The surface that the binder covers has two characters. One part is an exposed strand, whose backbone can pair with a chain laid alongside it. The other is a greasy hollow between helices, and charged residues of both signs are scattered around the two. What should a binder put against such a surface? The target is a PqqD family protein from Bacillota, and the binder is a nanobody, a single antibody domain. The structures and the outcomes here are both a prediction model's expectations, not measurements, and real binding may differ.

The target's sequence: MMDSGNIRKNPKLITRITDGEAVIMHPDLGKVLSLNEVGSFIWEMADGSRNREQLLDAVCSEFDVDREQAAGDLDEFLDTLREKDLLED

The starting binder's sequence: EVQLVESGGGLVQAGDSLRLSCTASGRIFSDYVMAWFRQAPGKEREFVSVIRWSGSFADYADSVRGRFSISADSAKNTVYLQMNSLKPEDTAVYYCAVDTKERSGFYFDLDEINHWGQGTQVTVSS

Computed backbone of the complex, before any changes:
């Protein structure tokens, strides 16, 4: 179980948020995601200071979303980020 | 349901410009994402540029940033890729693609797109 660890963007990545959105490109693996406003918010918050539960709290504070739906969506998103080597190990 | 047709490819010299077009048939929603990819012989397909149909957001691969510009004309259901200062390494088949399915309400996975055009060849000679 890896949920107790803080979540941090892969330090190899240079990303920018433009008008609340971003594109993440892995420079070595060629993986590409296009993030909407909520996804970009999570990406910005993934600075190593927050675990999964804290990220979920932040999303639910900032956006008018159902917590159960957001929790499942966050888990899927984090899994995708890990699979594509977009988070720090 | 959505069909994409690229055009505008051709043979040009290094330093020249080309404009590629991608015309969509079928229903296009403003929150859809349109992307350009390219594939050179013997290489994997690589991301070039992305735009939201609304025009609210666009971005580029580092290898083309500052040289290529993406835009959309919703009246014509068409996305353009303006390619300036072309180099021999830009030689590739260029594909447009559309992603109609936002994942988890957070993102589009541009590695998993399943709606592609047929491609248009761009050849840049030195």
């Amino acid at each position: 179980m890896m949920d107790s660890g803080n979540i941090r963007k892969n330090p190899k990545l240079i990303t920018r948020i433009t008008d609340g959105e971003a594109v993440i490109m892995h420079p070595d693996l060629g993986k590409v995601l296009s993030l909407n406003e909520v996804g970009s918010f999570i990406w910005e918050m993934a600075d190593g200071s927050r675990n999964r539960e804290q990220l979920l709290d932040a999303v639910c504070s900032e956006f008018d979303v159902d917590r159960e739906q957001a929790a499942g969506d966050l888990d899927e998103f984090l899994d995708t980020l890990r699979e594509k080597d977009l988070l720090e190990d | 349901e959505v069909q994409l047709v690229e055009s505008g490819g051709g043979l040009v010299q290094a330093g020249d410009s080309l404009r590629l077009s991608c015309t969509a048939s079928g229903r296009i929603f403003s929150d859809y994402v349109m992307a350009w990819f390219r594939q050179a012989p013997g290489k994997e397909r690589e991301f070039v540029s992305v735009i939201r149909w609304s025009g609210s957001f666009a971005d580029y691969a580092d290898s083309v940033r500052g040289r290529f510009s993406i835009s959309a004309d919703s009246a014509k259901n068409t996305v353009y890729l303006q390619m300036n200062s072309l180099k021999p390494e830009d030689t590739a088949v260029y594909y447009c693609a559309v992603d109609t399915k936002e994942r988890s309400g957070f993102y589009f996975d541009l590695d998993e797109i399943n709606h592609w055009g047929q491609g248009t060849q761009v050849t840049v000679s030195s």

Residues are numbered sequentially along each chain. In the starting model, the binder's long third loop (CDR3) does most of the work. Its Phe106 fills the hollow formed by the target's Val38, Gly39, Ile42, Asp73, Leu74 and Phe77. Its Phe108 and Leu110 pair backbone to backbone with the target's Ser34 and Val32, while its Asp109 and Asp111 form salt bridges with the target's Lys84. From the second loop (CDR2), Phe57 covers Thr18, Glu21, Ala22 and Val23 of the target. This design is the baseline until something betters it.

How would binding shift if the binder took on Phe57Gly in CDR2 and Phe106Trp in CDR3? It would probably weaken. Gly57 keeps only glancing contact with the target, losing Ala22 and Val23. Trp106 stays in the hollow but trades Gly39 and Ile42 for Val59. Glycine has no side chain to cover anything, which may be part of the cost, though the two changes are not separated. The baseline stands.

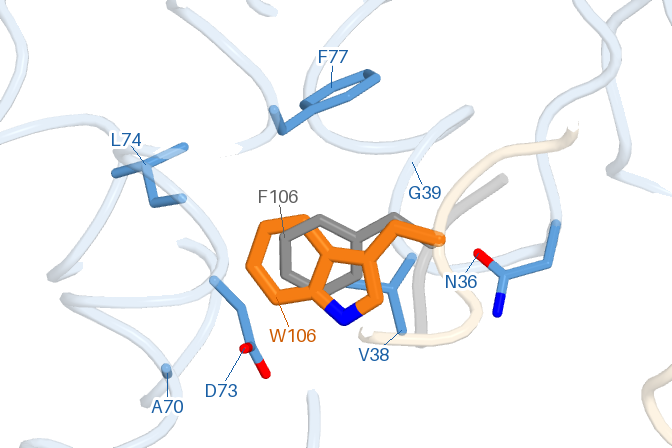
Phe106Trp in close-up, with the old side chain gray, the new one orange, and the target's Asn36, Val38, Gly39, Ala70, Asp73, Leu74 and Phe77 blue. Dashes in these pictures mark polar contacts in a single prediction; the text follows the consensus of the predictions, so the two can differ.

Do Gly105Asp and Leu110Thr, both in CDR3, leave the binder better or worse than the baseline? Much worse, by prediction. In the baseline, Gly105 offers a backbone hydrogen bond to the target's Asn36, and Leu110 lies against Val32 and Ser34 besides pairing with Val32. The model cannot place the variant reliably, so there are no new contacts to read. Threonine is smaller and more polar than leucine, which may suit this greasy spot less well. The baseline is unchanged.

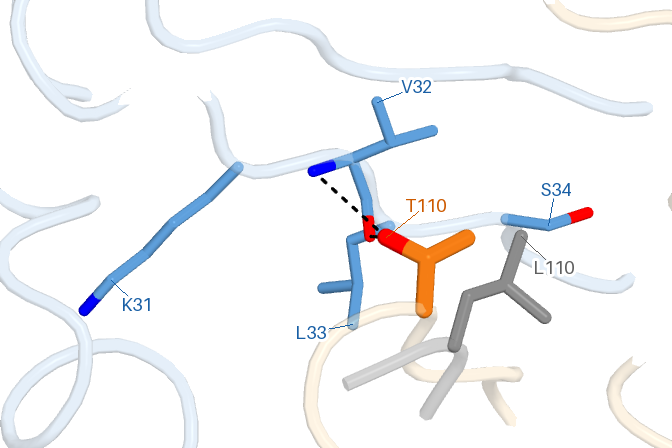
Leu110Thr in close-up, with the target's Lys31, Val32, Leu33 and Ser34.

Stronger binder, weaker binder, or no change: where does Tyr107His with Asp109Arg belong? Weaker binder, the model expects, and by a wide margin. Tyr107 had rested on the target's Leu33, Leu35, Phe77 and Thr80, with a hydrogen bond to Thr80, while Asp109 held Lys84 by a salt bridge. Again the variant has no trustworthy placement. A likely problem is charge, since arginine would bring a positive group to where the target already has a lysine. Neither change is kept.

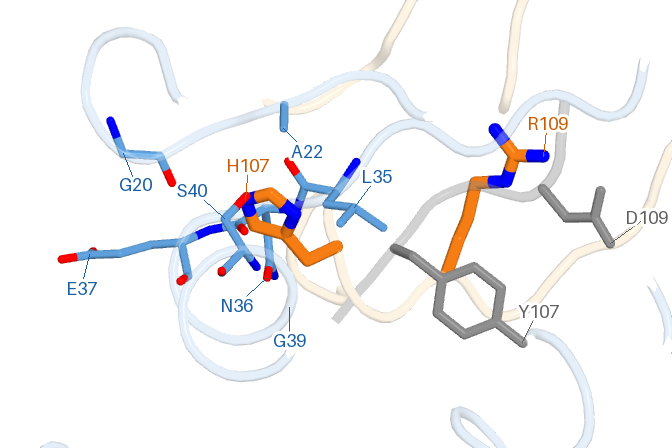
Tyr107His and Asp109Arg, with the variant laid onto the earlier design's pose, and the target's Gly20, Ala22, Leu35, Asn36, Glu37, Gly39 and Ser40.

Does binding rise after Phe108Tyr and Ile113Pro, two more CDR3 changes? Yes, it is predicted to rise. Yet Tyr108 keeps the same backbone pairing with the target's Ser34, and residue 113 has no steady contact before or after. Elsewhere, the binder's Val33 gains contact with Ser34, and Phe57 slides from Glu21 and Ala22 toward Arg16. These contacts don't explain the gain. Both changes are carried forward, and this design becomes the baseline.

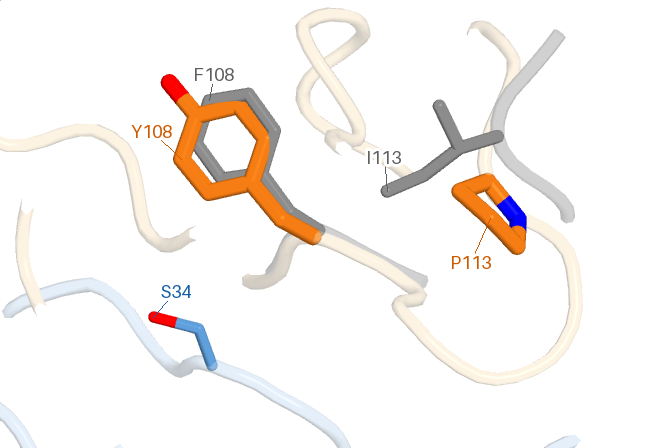
Phe108Tyr and Ile113Pro in close-up, with the target's Ser34.

Does a variant with Ser104Asn and Gly105Lys hold the target more tightly? Seemingly not; its grip is expected to loosen. Lys105 does gain a salt bridge with the target's Glu76. But Asn104 loses Ser104's contacts with Asp73 and Glu76, and the whole pose shifts. The backbone bonds from residues 105 and 106 to Asn36 disappear, as does Glu102's hydrogen bond to it. One new charge pair probably doesn't repay those losses. The baseline stays.

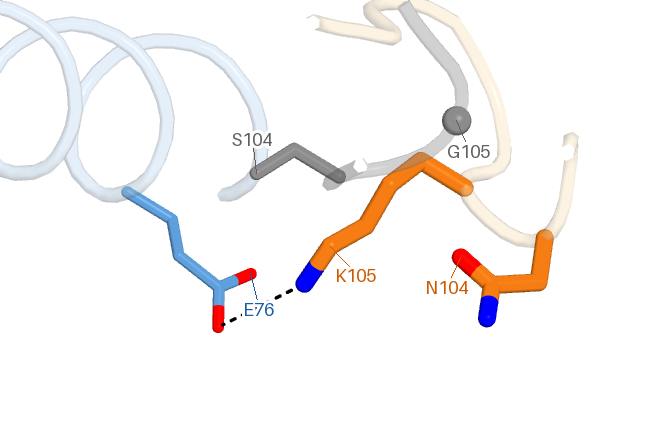
Ser104Asn and Gly105Lys, with the old binder laid onto the new pose, and the target's Glu76.

Do Phe57Gly and Phe106Tyr together impair binding? Yes, the prediction is that they do. Tyr106 keeps every contact that Phe106 had in the hollow, along with the backbone pairing to Asn36. Gly57, by contrast, only grazes Thr18, where Phe57 had covered the target's Arg16 and Val23. The contacts therefore point toward the missing side chain at 57, but this step cannot prove it. The baseline is kept.

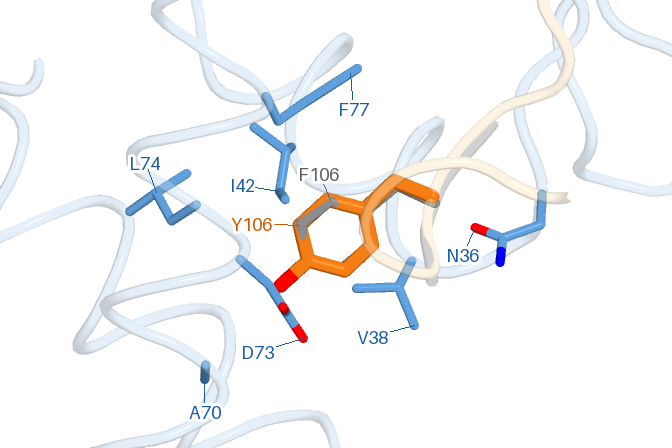
Phe106Tyr in close-up, with the target's Asn36, Val38, Ile42, Ala70, Asp73, Leu74 and Phe77.

How would binding shift with Glu102Ser and Asn114Asp? It would probably weaken, and severely. Ser102 no longer reaches the target, so Glu102's hydrogen bond to Asn36 is gone. Residue 114 touches nothing steadily in either version. The neighboring Ser104 also loses its bond to Glu76, though Asp111 picks up a salt bridge with Lys31. Serine's shorter side chain may simply fall short of Asn36. Neither change is kept.

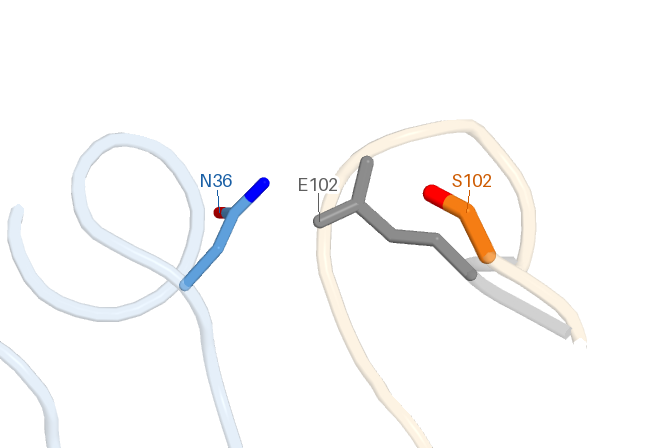
Glu102Ser in close-up, with the target's Asn36.

Are Gly105Ser and Asp109Ser together better or worse than the baseline? Far worse, according to the model. Ser105 looks good on paper: it keeps the backbone bond to Asn36 and adds a hydrogen bond to the target's Asp73. Ser109, however, has only a hydrogen bond to Lys84 in place of a salt bridge, and it leaves Leu33. Losing the negative charge opposite that lysine is a plausible cause. The baseline holds.

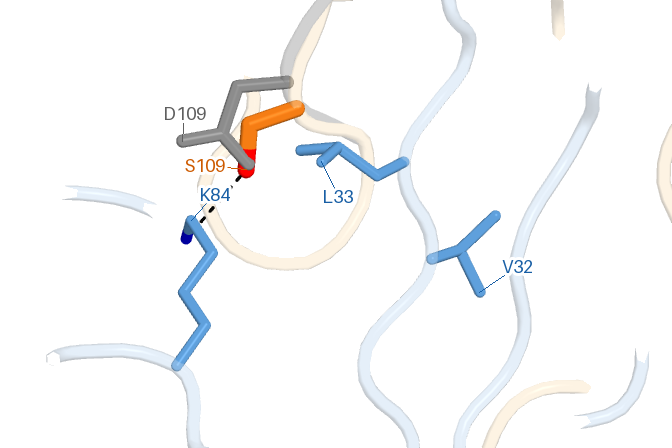
Asp109Ser in close-up, with the target's Val32, Leu33 and Lys84.

Which bin suits Asp59Glu in CDR2 with Tyr107Phe in CDR3: stronger, weaker or unchanged? Weaker, by prediction. Glu59 does just what Asp59 did, lying against the target's Arg16 and Met25 and forming a salt bridge with Arg16. Phe107 behaves quite differently: as the pose shifts, it settles among Val38, Ile42, Val59, Ala70, Asp73 and Leu74. Phenylalanine lacks the hydroxyl with which tyrosine can bond to Thr80, which may help explain the move. The baseline remains.

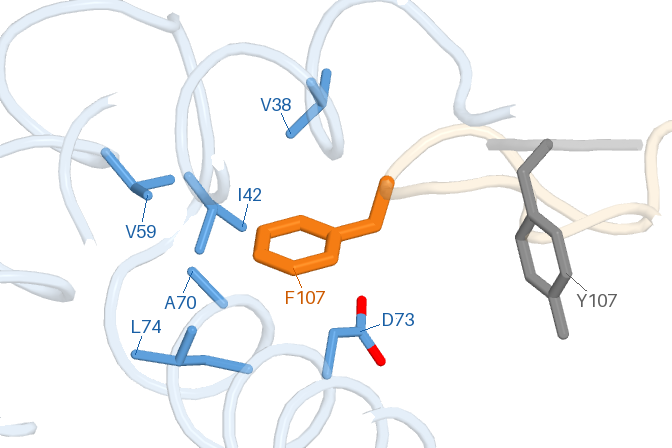
Tyr107Phe, with the old binder laid onto the new pose, and the target's Val38, Ile42, Val59, Ala70, Asp73 and Leu74.

Does binding rise after Asp99Ile and Phe106Tyr? Yes, the model expects a rise. Tyr106 keeps its place in the hollow and its pairing with Asn36, and now touches Leu74 as well. Residue 99 has no steady contact in either form. Around them, Phe57 returns to the target's Glu21 and Ala22, while Asp59 gives up its salt bridge with Arg16. The hollow evidently accepts a tyrosine ring, but the gain cannot be assigned to either change alone. Both go into the new baseline.

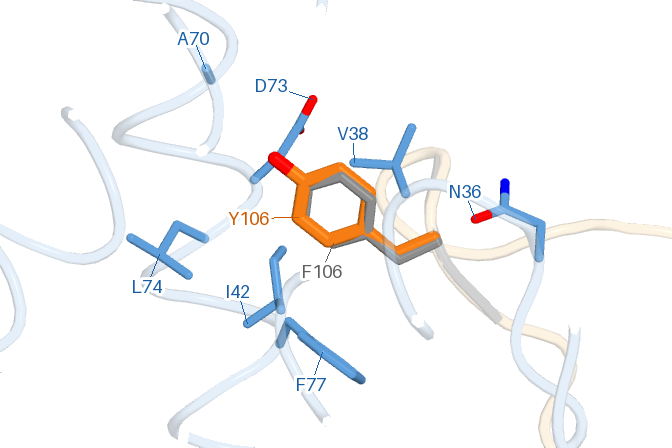
Phe106Tyr in close-up, with the target's Asn36, Val38, Ile42, Ala70, Asp73, Leu74 and Phe77.

Would Asp59Gly and Tyr108Arg give a tighter hold? Seemingly not; the predicted grip loosens greatly. Gly59 loses Asp59's contact with the target's Val23, and the nearby Phe57 comes away from Ala22. Arg108 still pairs with Ser34 through its backbone. These are small losses for so large a drop, and the contacts don't account for it. The baseline stays.

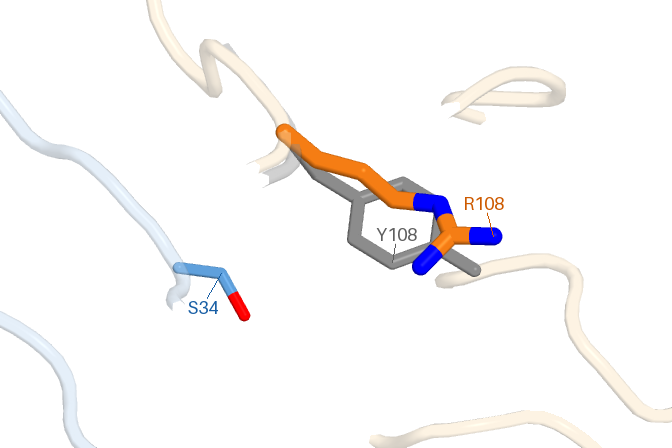
Tyr108Arg in close-up, with the target's Ser34.

Does Phe57Tyr, made alone, impair binding? No, it is predicted to improve it. Tyr57 still covers the target's Glu21, Ala22 and Val23, and its side chain adds a hydrogen bond to the backbone of Val23. The ring is kept and a hydroxyl is gained, which is the likely reason. Here the credit belongs to one change, and it is carried forward into the baseline.

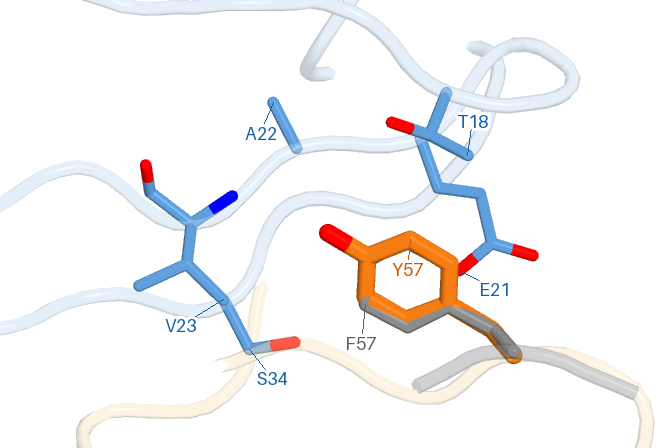
Phe57Tyr in close-up, with the target's Thr18, Glu21, Ala22, Val23 and Ser34.

How would binding shift with Tyr57Phe and Ala58Pro? It would likely weaken. Phe57 now sits against Asp19 and Glu21, without Ala22, Val23 or the hydrogen bond. Pro58 merely brushes Thr18, and the binder's Arg52 loses its bond to the backbone of Leu35. The missing hydroxyl fits the previous step, though the proline may also contribute. The baseline is unchanged.

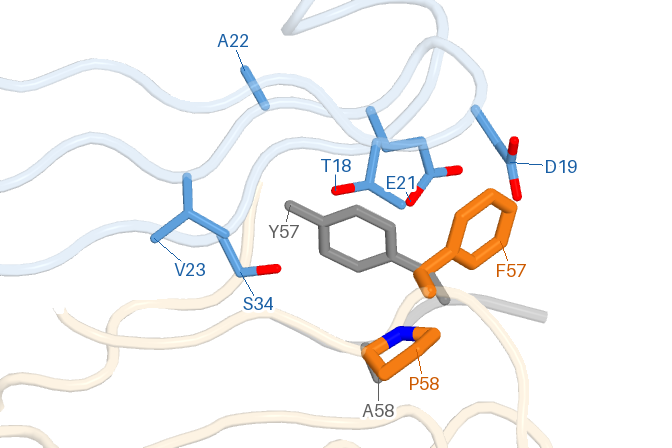
Tyr57Phe and Ala58Pro in close-up, with the target's Thr18, Asp19, Glu21, Ala22, Val23 and Ser34.

Do Tyr57Met and Ser104Tyr leave the binder better or worse? Worse, the model predicts. Met57 touches Thr18 and Glu21 but loses Ala22, Val23 and the backbone bond. Tyr104 still lies against the target's Asp73 and Glu76, yet Ser104's hydrogen bond to Glu76 is gone, as is Arg103's salt bridge with it. Methionine has neither ring nor hydroxyl, a probable part of the loss. Neither change is kept.

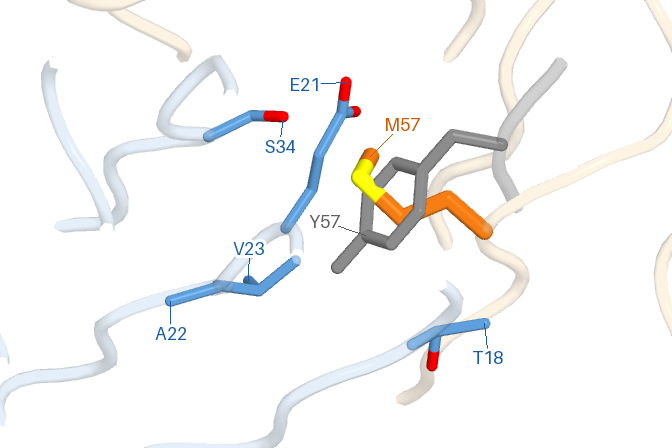
Tyr57Met in close-up, with the target's Thr18, Glu21, Ala22, Val23 and Ser34.

Into which bin do Tyr107Trp and Leu110Phe fall? Weaker binder, by a large predicted margin. Tyr107 had its hydrogen bond to Thr80 and its greasy neighbors, and Leu110 its place by Val32 and Ser34. The model finds no dependable position for the variant, so the new contacts are unknown. Both replacements are bulkier, and the space may not allow it. The baseline stands.

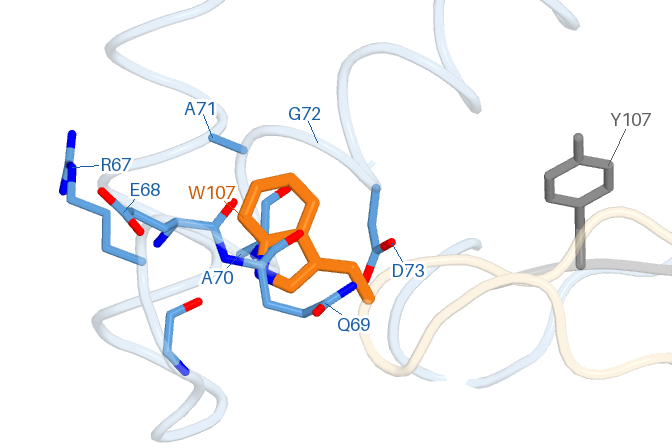
Tyr107Trp, with the variant laid onto the earlier design's pose, and the target's Asp66, Arg67, Glu68, Gln69, Ala70, Ala71, Gly72 and Asp73.

Does binding rise after Asp59Phe and Asp111Ser? No, it is expected to fall sharply. Phe59 actually gains contact, reaching the target's Arg16 and Met25 as well as Val23. Ser111 keeps its bond to the backbone of Val32 but loses Lys31 and the salt bridge with Lys84. Removing a negative charge beside two lysines is the likelier harm, though the pair is not separated. The baseline is kept.

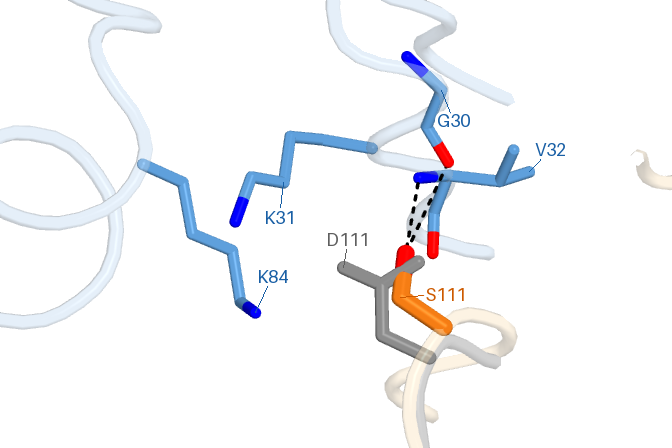
Asp111Ser in close-up, with the target's Gly30, Lys31, Val32 and Lys84.

So which design is best overall? It is the one completed by Phe57Tyr, which also carries Phe108Tyr, Ile113Pro, Asp99Ile and Phe106Tyr. It is predicted to bind far better than the starting binder.

The best design's sequence: EVQLVESGGGLVQAGDSLRLSCTASGRIFSDYVMAWFRQAPGKEREFVSVIRWSGSYADYADSVRGRFSISADSAKNTVYLQMNSLKPEDTAVYYCAVITKERSGYYYDLDEPNHWGQGTQVTVSS

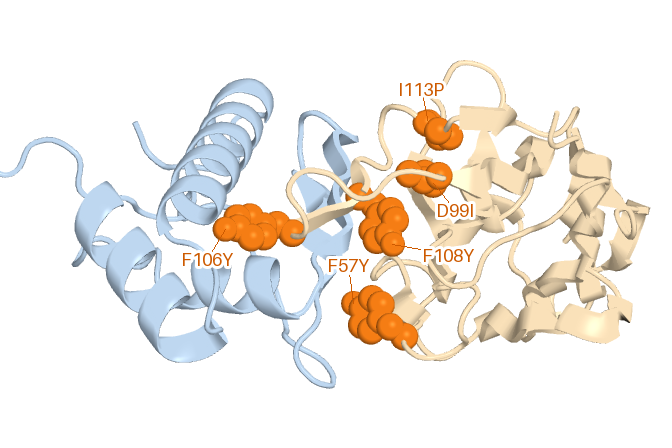
The whole final complex, with the target pale blue, the binder pale orange, and the side chains that differ from the start shown as orange spheres.

What, then, does this target want from a binder? The predictions favor a third loop that pairs with the strand through residues 106, 108 and 110, and an aromatic ring at 106 to fill the hollow. Tyrosine serves well there, though its benefit was never isolated. At 107 they favor keeping tyrosine, for its ring and its bond to Thr80; histidine, phenylalanine and tryptophan all came with losses, each alongside another change. At 110, leucine is the safe choice over threonine or phenylalanine, with the same caution.

Charge matters too. Aspartates at 109 and 111 face the target's lysines, and replacing either accompanied a steep fall. Glu102, which reaches Asn36, also seems worth keeping, as does glycine at 105, where aspartate, lysine and serine all appeared in weaker variants.

The clearest lesson is at 57, where tyrosine alone improved on phenylalanine: a ring to cover the surface and a hydroxyl to bond with Val23's backbone. Glycine, methionine and a return to phenylalanine all appeared in weaker designs. What should be avoided, then, is stripping away that side chain, putting positive charge near Lys84, or trusting one attractive new contact when the rest of the loop loses its hold.